Substitutions in a minibinder against a Lamiales F-box domain-containing protein

The target is an F-box domain-containing protein from Lamiales, or possibly one domain of it.

Target sequence: MERGKRIQAINGEIPLPEAIIQHIQSFLDGKQAAQTSVLSKSWYNAWLTRPNVDLDERNFPTIDAKSLIPDEFLIFAKKTMERYRNFNLKIESFRLWMRSTRPGSISLANELILGALKMDVNGIDLEFDPRT

Starting binder sequence: MFRLRATGKDRKYALAGVVLGLQFYELLAERGKKPSPLDSLFELFLKRPRRGDGEAAFRAFARALSSRSDFEPFSPEIRELFELVER

Modelled complex:
């Protein structure tokens, strides 16, 4: 019996089964799921094999040509595709939402979508927004 | 705003069509031509038949691009895309 161990679950000391973590992460967008990966090895492993590529520029700071802010969406998107490629991960869905007016939008979109094609994803959802 | 959703066998042709269109836009940009937003490129996919339409749309788009003399160097890219979608 671990009456004190039930308290461990409250503060995260008792590891959750990865299947439960994967289920929780399935309710999160790609950026949110990635943020949970630092909580523990179990959360990292569940995130690592997440079968949904979710690249949504709206979850990141807006940039323009004169911005000094790092292009966090670009970095996230490239690292995400690199992870799936390097680990030969199964992809059930590929979602991409991006602004067509961002700097380098055509080149970035081409890279991401060709990557999805090469990984033989099961479903796609692409959206390009021309608004600035 | 442009949106494209696809599953099943249609998904490979849909992705290949978008890649082909993006490569077309890059070629236009290199030659100093700037088409309007990407929306017009994807209209071919929005008007495709509902069943089996991904392949038909991709082939129609590839034919349209191949008929333009300023896109003749594009043939290797089109061939590569066909190989990827028909694996």
């Amino acid at each position: 019996m671990e009456r004190g161990k039930r308290i461990q679950a409250i503060n995260g000391e008792i590891p959750l089964p990865e299947a439960i973590i994967q289920h929780i992460q399935s309710f999160l967008d790609g950026k949110q799921a990635a943020q949970t990966s630092v909580l523990s090895k179990s959360w990292y492993n569940a995130w690592l094999t997440r079968p949904n590529v979710d690249l949504d520029e709206r979850n990141f700071p807006t940039i323009d040509a004169k911005s000094l802010i790092p292009d966090e969406f670009l970095i996230f998107a490239k690292k995400t595709m690199e992870r799936y490629r390097n680990f030969n991960l199964k992809i059930e869905s590929f979602r991409l939402w991006m602004r067509s007016t961002r700097p380098g939008s055509i080149s970035l979109a081409n890279e991401l979508i060709l990557g999805a094609l090469k990984m033989d994803v099961n479903g796609i959802d692409l959206e390009f927004d021309p608004r600035t | 705003m442009f949106r494209l959703r696809a599953t099943g066998k249609d998904r490979k042709y849909a992705l290949a069509g978008v890649v082909l269109g993006l490569q077309f836009y890059e070629l236009l940009a290199e030659r100093g031509k700037k088409p309007s937003p990407l929306d017009s490129l994807f209209e071919l996919f929005l008007k495709r038949p509902r069943r089996g339409d991904g392949e038909a749309a991709f082939r129609a788009f590839a034919r349209a691009l191949s008929s333009r003399s300023d896109f003749e160097p594009f043939s290797p890219e089109i061939r590569e895309l066909f190989e990827l979608v028909e694996r």

Every structure and binding effect described here is a computational prediction, not a measurement.

Q: The starting binder serves as the first template. What does Lys12Gln/Val18Ala, in its first helix, do?

A: Predicted binding is reduced. Gln12 still touches the target's Leu117 and hydrogen-bonds to its backbone, but gives up the lysine's salt bridge to Asp120. Ala18 keeps the target's Ile113 but no longer reaches Leu126. Either loss could matter, and the template stays.

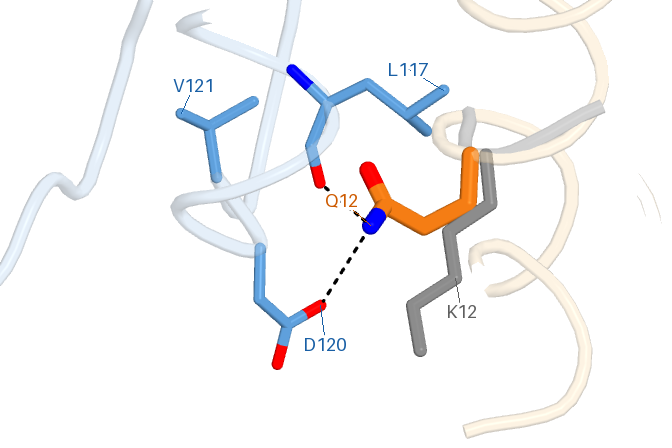
Lys12Gln near the target's Leu117, Asp120 and Val121, with the old side chain gray, the new one orange and target residues blue. In every panel, a dashed line is a polar contact in that particular model; the text goes by what most predictions agree on, which may be fewer bonds.

Q: How does Gly8Leu/Ala16Trp/Gln23Ser/Tyr25Asp fare?

A: It ranks far worse, and its placement on the target is uncertain. In the template, Gly8, Ala16 and Gln23 graze the target's Asn122, Leu117 and Asn110, respectively, while Tyr25 rests on Ile106. Added bulk at 8 or 16, or a charge beside Ile106, may be responsible.

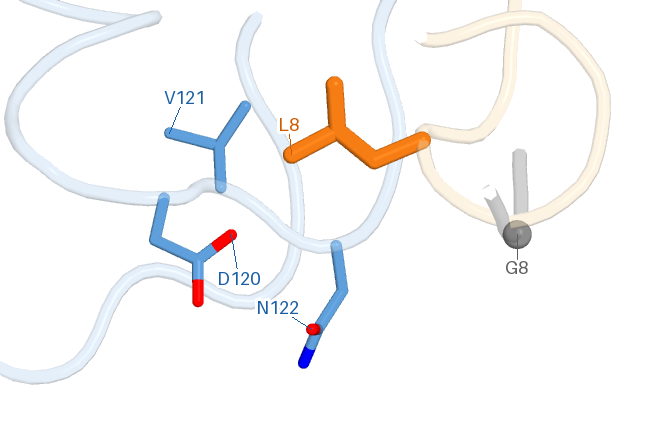
Gly8Leu, overlaid on the template's pose, near the target's Asp120, Val121 and Asn122.

Q: What follows from Leu15Phe/Val85Asp?

A: The design is predicted to bind much worse, and no reliable complex emerges. Leu15 sits among the target's Ile113, Ala116, Leu117 and Ile124, where a rigid ring may not fit. Val85, in the fourth helix, brushes the target's Leu117, a poor neighbor for aspartate.

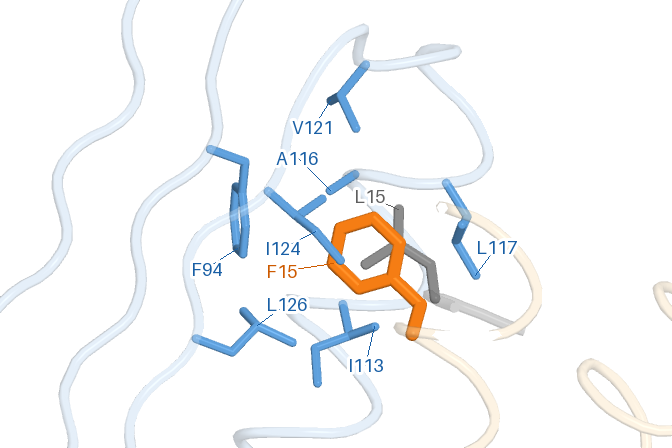
Leu15Phe among the target's Ile113, Ala116, Leu117, Ile124 and Leu126.

Q: What is the effect of Leu15Gln/Val19Leu, one helical turn apart?

A: Predicted affinity increases, and this design becomes the template. Gln15 stays against the target's Ile113, Leu117 and Ile124 but lets go of Ala116. The longer Leu19 adds the target's Asn110 to the valine's Ile113 and Leu114. The binder's Gly8 also gains a backbone hydrogen bond with Asn122. The pair may seat the helix better, though their shares cannot be separated here.

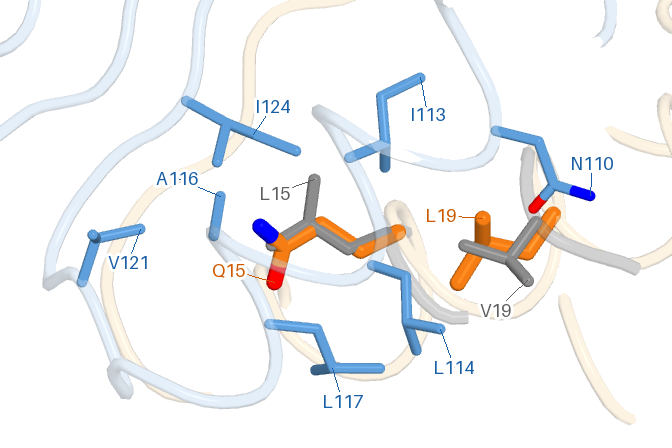
Leu15Gln/Val19Leu facing the target's Asn110, Ile113, Leu114, Leu117 and Ile124.

Q: How does Leu4Ile/Arg11Ala compare with that template?

A: It is predicted to bind better, and both substitutions are carried forward. In the binder's first strand, Ile4 keeps the backbone hydrogen bond and side-chain contact with the target's Leu126, and isoleucine generally suits strands. Ala11 surrenders arginine's salt bridge to the target's Asp120 and its contacts with Val121 and Asn122, touching Ile124 instead. A close fit may matter more here than the charge pair.

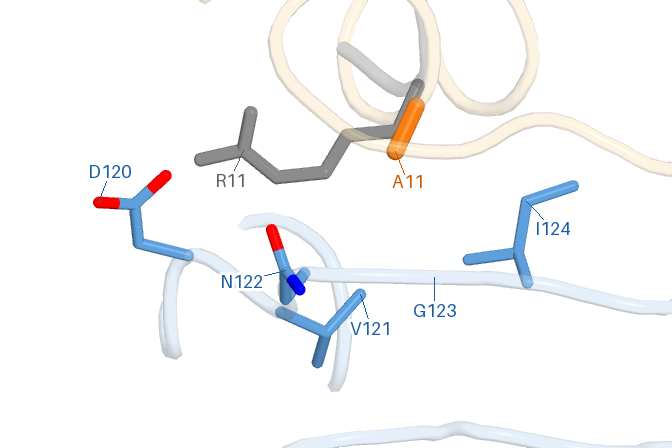
Arg11Ala beside the target's Asp120, Val121, Asn122 and Ile124.

Q: What happens with Thr7Glu/Glu26Met/Lys33Arg/Ser75Ala?

A: Predicted binding is improved, making this the new template. Glu26 touched only the target's Ile106, whereas the flexible, nonpolar Met26 also covers Ser107 and Asn110. Position 7 still skims the target's Asn122 and Gly123, and 33 and 75 make no lasting contact. Met26 is the likeliest contributor, but it is not tested alone. The binder's Met1 and Phe2 also pick up the target's Trp97 and Pro130, respectively.

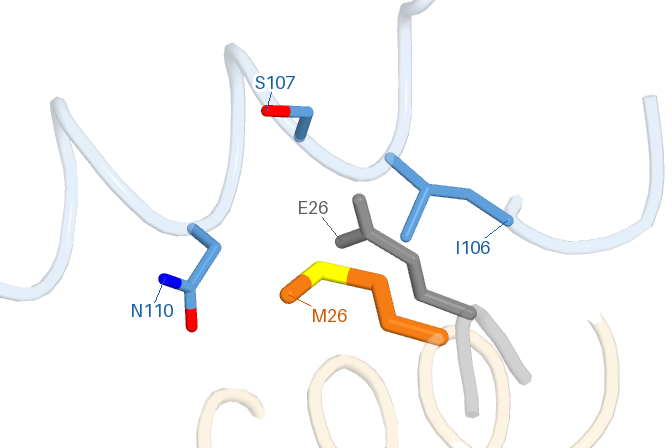
Glu26Met next to the target's Ile106, Ser107 and Asn110.

Q: Where does Glu7Thr/Gln15Leu/Tyr25Glu/Glu43Ala rank?

A: It ranks worse. Leu15 adds the target's Ala116 and Leu126 to its neighbors, and position 7 changes little. However, Glu25 loses the tyrosine's contact with the target's Pro130 and only grazes Ile106, while Ala43, in the second helix, no longer reaches Arg131. The cost cannot be assigned to one substitution.

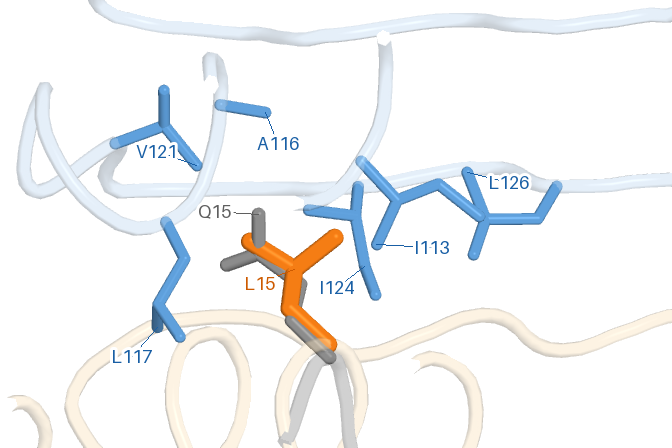
Gln15Leu among the target's Ile113, Ala116, Leu117, Ile124 and Leu126.

Q: What does Tyr25Glu/Ser67Ala do?

A: The pair is predicted to diminish binding. Position 67 has no stable target contact in either form, which points to position 25. Tyrosine's ring spans the target's nonpolar Ile106 and Pro130, while the smaller, charged glutamate keeps only Ile106.

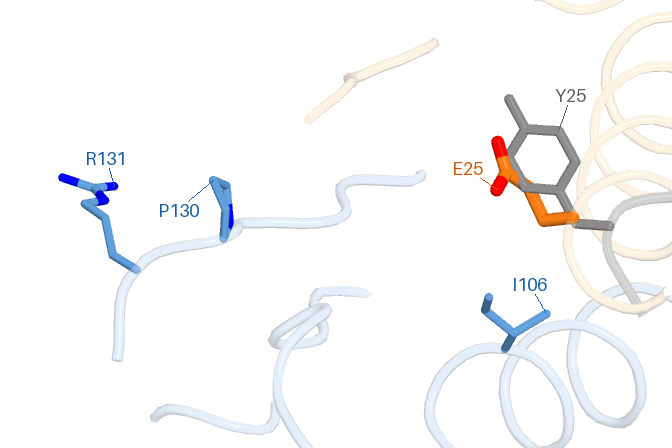
Tyr25Glu near the target's Ile106, Pro130 and Arg131.

Q: What is the outcome of Gly8Asn/Ala11Leu?

A: Predicted affinity decreases sharply, with no dependable binding geometry. In the template, the loop residue Gly8 makes a backbone hydrogen bond with the target's Asn122, and Ala11 lies against Ile124. The loop may need glycine's backbone freedom, or the branched leucine may crowd the target's strand.

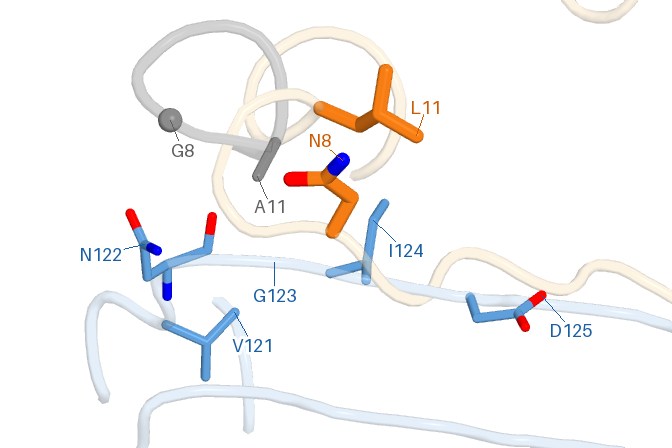
Gly8Asn/Ala11Leu, overlaid on the template's pose, near the target's Asn122, Gly123 and Ile124.

Q: How does the binder respond to Ile4Leu/Ala6Gln in its first strand?

A: Predicted binding is greatly reduced. The backbone hydrogen bonds to the target's Leu126 and Ile124 survive, but Leu4 lacks the isoleucine's contact with Phe128, and the binder's Met1 slips off Trp97, Phe128 and Asp129. Gln6 still touches Ile124, where its polar bulk may fit poorly. These shifts only partly explain so large a drop.

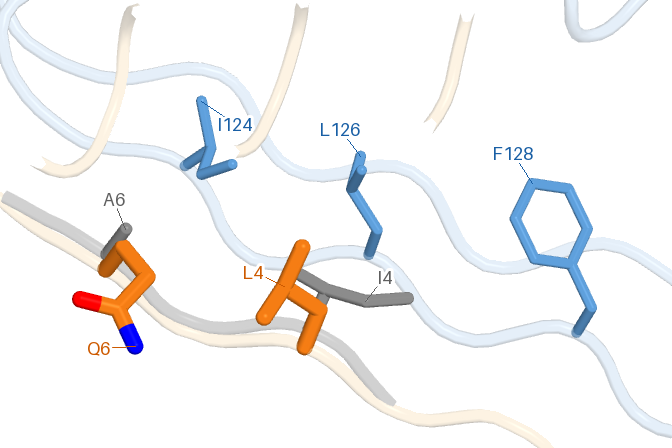
Ile4Leu/Ala6Gln along the target's Ile124, Leu126 and Phe128.

Q: What comes of Ser36Glu/Leu81Ile?

A: Predicted binding is essentially unchanged, and the template is kept. Loop position 36 holds no lasting contact, and Ile81, in the fourth helix, loses only a glancing one with the target's Leu117. The binder's Met1 rearranges, dropping the target's Trp97 among others, without evident net cost.

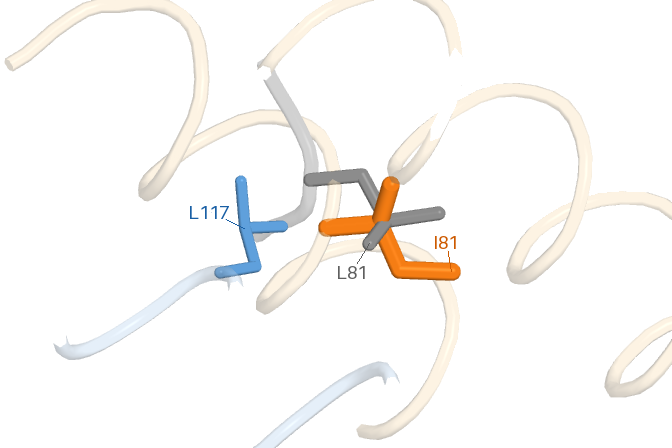
Leu81Ile near the target's Leu117.

Q: How does Met1His/Leu28Ala fare?

A: It ranks about the same, so neither substitution is adopted. His1 leaves the target's Trp97 and Phe128, but hydrogen-bonds to Glu127, keeps Asp129 and reaches Pro130. Polar contacts seem able to replace nonpolar ones at this end of the chain. Position 28 does not engage the target.

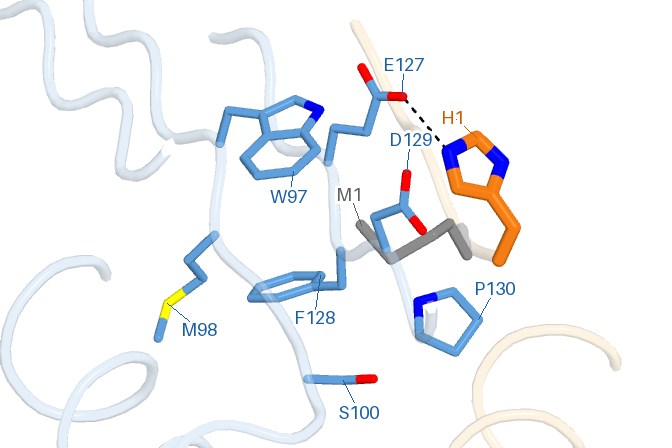
Met1His near the target's Trp97, Glu127, Phe128, Asp129 and Pro130.

Q: And Met1His/Gln15Leu?

A: This design is predicted to bind worse. His1 makes the same contacts as in the preceding, neutral design, so Leu15 is the probable cause. It regains the target's Ala116 and looks well suited to these nonpolar surroundings, so the contacts do not explain the preference for glutamine.

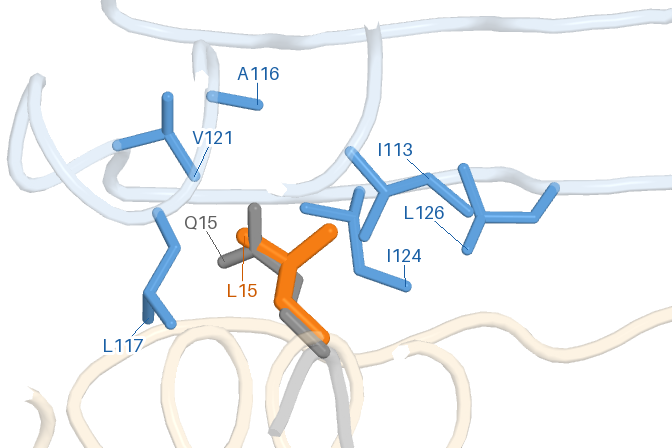
Gln15Leu beside the target's Ile113, Ala116, Leu117 and Ile124.

Q: What is predicted for Ile4Leu/Arg5Gly/Glu43Tyr/Val85Ile?

A: It ranks far worse, and the model cannot place it with confidence. Gly5 removes the side chain that forms a salt bridge with the target's Asp125, and glycine tends to destabilize strands. The other substitutions alter residues touching the target's Leu126 and Phe128 (position 4), Arg131 (43) and Leu117 (85). Weakened strand pairing is plausible but unproven.

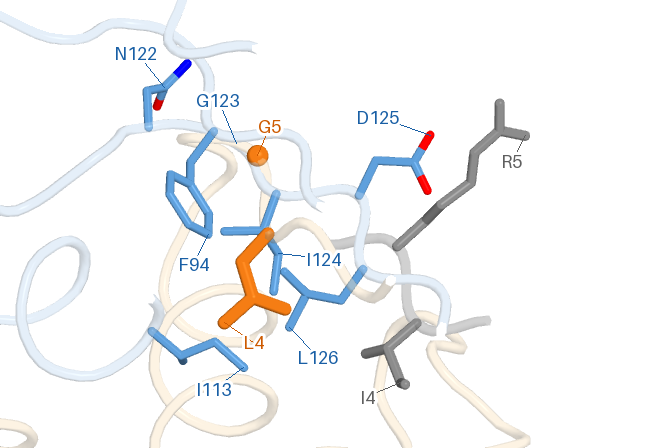
Ile4Leu/Arg5Gly, overlaid on the template's pose, along the target's Ile124, Asp125 and Leu126.

Q: What does Lys9Glu/Gln15Leu do?

A: Predicted affinity decreases. Position 9, in the first helix, has no persistent target contact with either charge. Leu15 again adds the target's Ala116, while the binder's Tyr25 loses Ile106. Every return to leucine at 15 has ranked worse, with different partners each time, which suggests that glutamine itself helps in this template.

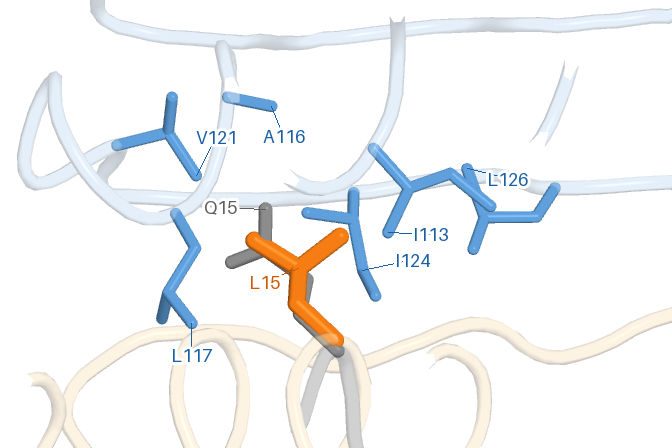
Gln15Leu facing the target's Ile113, Ala116, Leu117 and Ile124.

Q: What is the effect of Gly8Leu/Ala11Tyr?

A: The pair is predicted to diminish binding severely, leaving no trustworthy pose. Both substitutions add bulk where Gly8 and Ala11 approach the target's Asn122 and Ile124. As with Gly8Asn/Ala11Leu, crowding or a distorted loop is a reasonable inference.

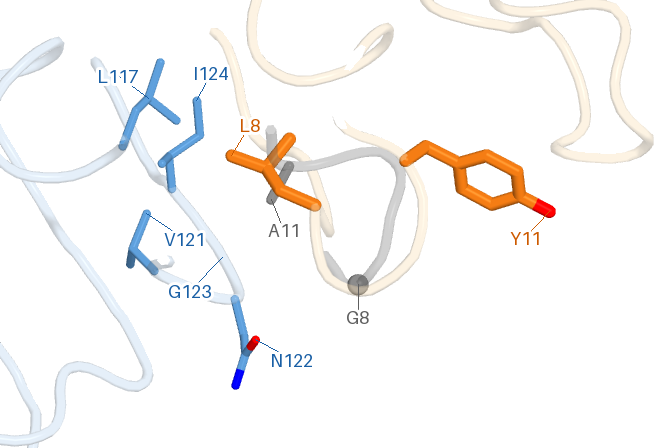
Gly8Leu/Ala11Tyr near the target's Val121, Asn122, Gly123 and Ile124.

Q: How does Glu7Ser/Met26Ser/Ser40Glu/Glu43Tyr compare?

A: Predicted binding is reduced. The short Ser26 only brushes the target's Ile106, abandoning Ser107 and Asn110, and Tyr43 loses the glutamate's contact with Arg131. Position 7 stays marginal, and 40 stays out of contact. This fits a role for Met26, Glu43 or both.

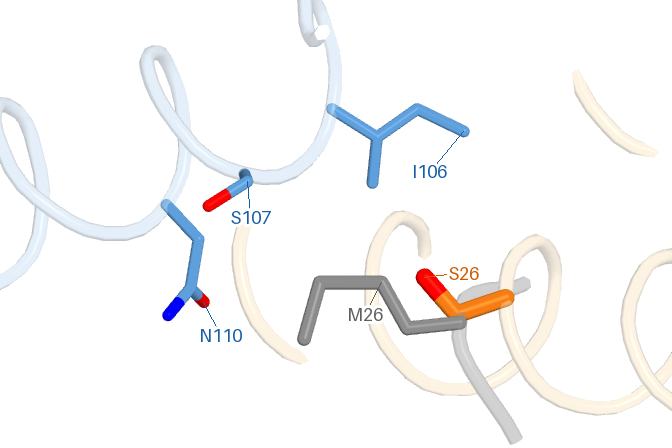
Met26Ser next to the target's Ile106, Ser107 and Asn110.

Q: What results from Arg3Lys/Tyr25Gln/Phe42Arg/Glu43Gly?

A: The design ranks worse. Lys3 preserves the salt bridges to the target's Asp125 and Glu127. Gln25 and Arg42, however, both lose the contact their aromatic predecessors made with the target's Pro130, and Gly43 loses Arg131. Uncovering this target loop is the likely cost, and glycine may also loosen the binder's second helix.

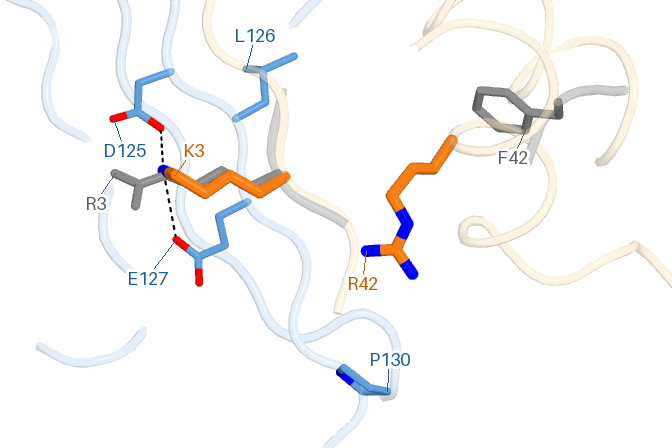
Arg3Lys/Phe42Arg near the target's Asp125, Glu127 and Pro130.

Q: What happens with Ala11Phe/Leu19Val?

A: It is predicted to bind far worse, with no well-defined complex. Val19 shortens a side chain that touches the target's Asn110, Ile113, Leu114 and Leu117, but the starting binder accommodated valine there. Phe11 is therefore the stronger suspect. The flexible Arg11 was also accommodated, so the trouble beside the target's Ile124 may be rigid or branched bulk rather than length.

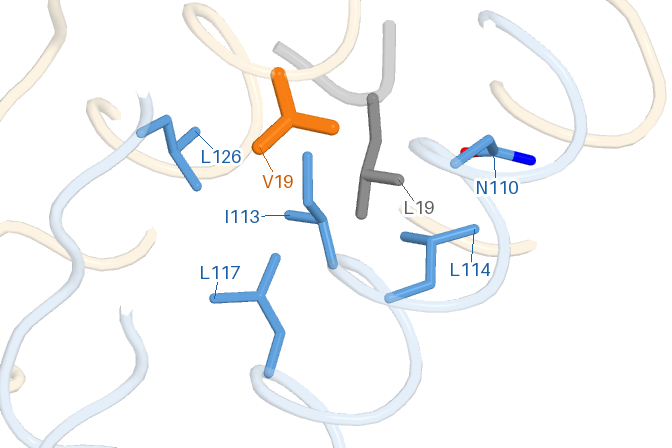
Leu19Val facing the target's Asn110, Ile113, Leu114 and Leu117.

The best design overall carries Leu4Ile/Thr7Glu/Arg11Ala/Leu15Gln/Val19Leu/Glu26Met/Lys33Arg/Ser75Ala. It ranks far better than the starting binder, and its interface is predicted with confidence.

Final binder sequence: MFRIRAEGKDAKYAQAGVLLGLQFYMLLAERGRKPSPLDSLFELFLKRPRRGDGEAAFRAFARALSSRSDFEPFAPEIRELFELVER

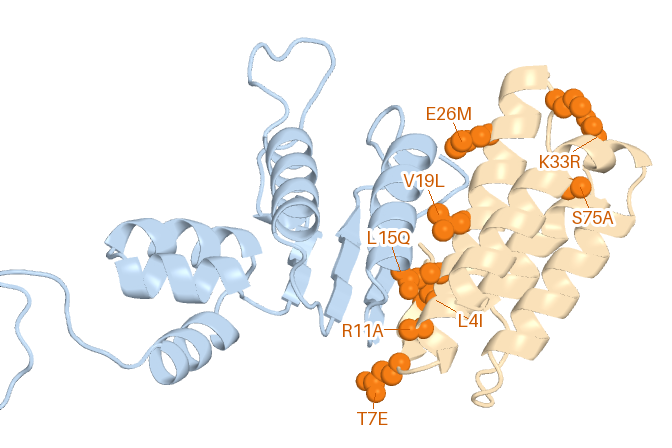
The whole final complex, with the target pale blue, the binder pale orange and side chains that differ from the start as orange spheres.

The predictions favor a binder that pairs a strand with the target's strand and lays a helix along the target's helix. Binder positions 2, 4, 6 and 8 supply backbone hydrogen bonds to the target's Phe128, Leu126, Ile124 and Asn122. The favored side chains are isoleucine at 4, alanine at 6 and 11, and glycine at 8, with positive charges at 3 and 5 facing the target's Asp125 and Glu127.

Along the binder's first helix, the predictions favor glutamine at 15, leucine at 19 and methionine at 26, which join Leu22 in covering the target from Ile106 to Leu117. Aromatic Tyr25 and Phe42 meet the target's Pro130, Glu43 lies against Arg131, and nonpolar Leu84 and Val85 flank Leu117. Positions 1, 28, 36 and 81 appear tolerant of the changes tried.

The predictions argue against larger residues at 6 and 8, branched or aromatic ones at 11, glycine at 5, leucine or phenylalanine at 15, and loss of the ring at 25. Because substitutions were always made in groups, each preference remains an inference.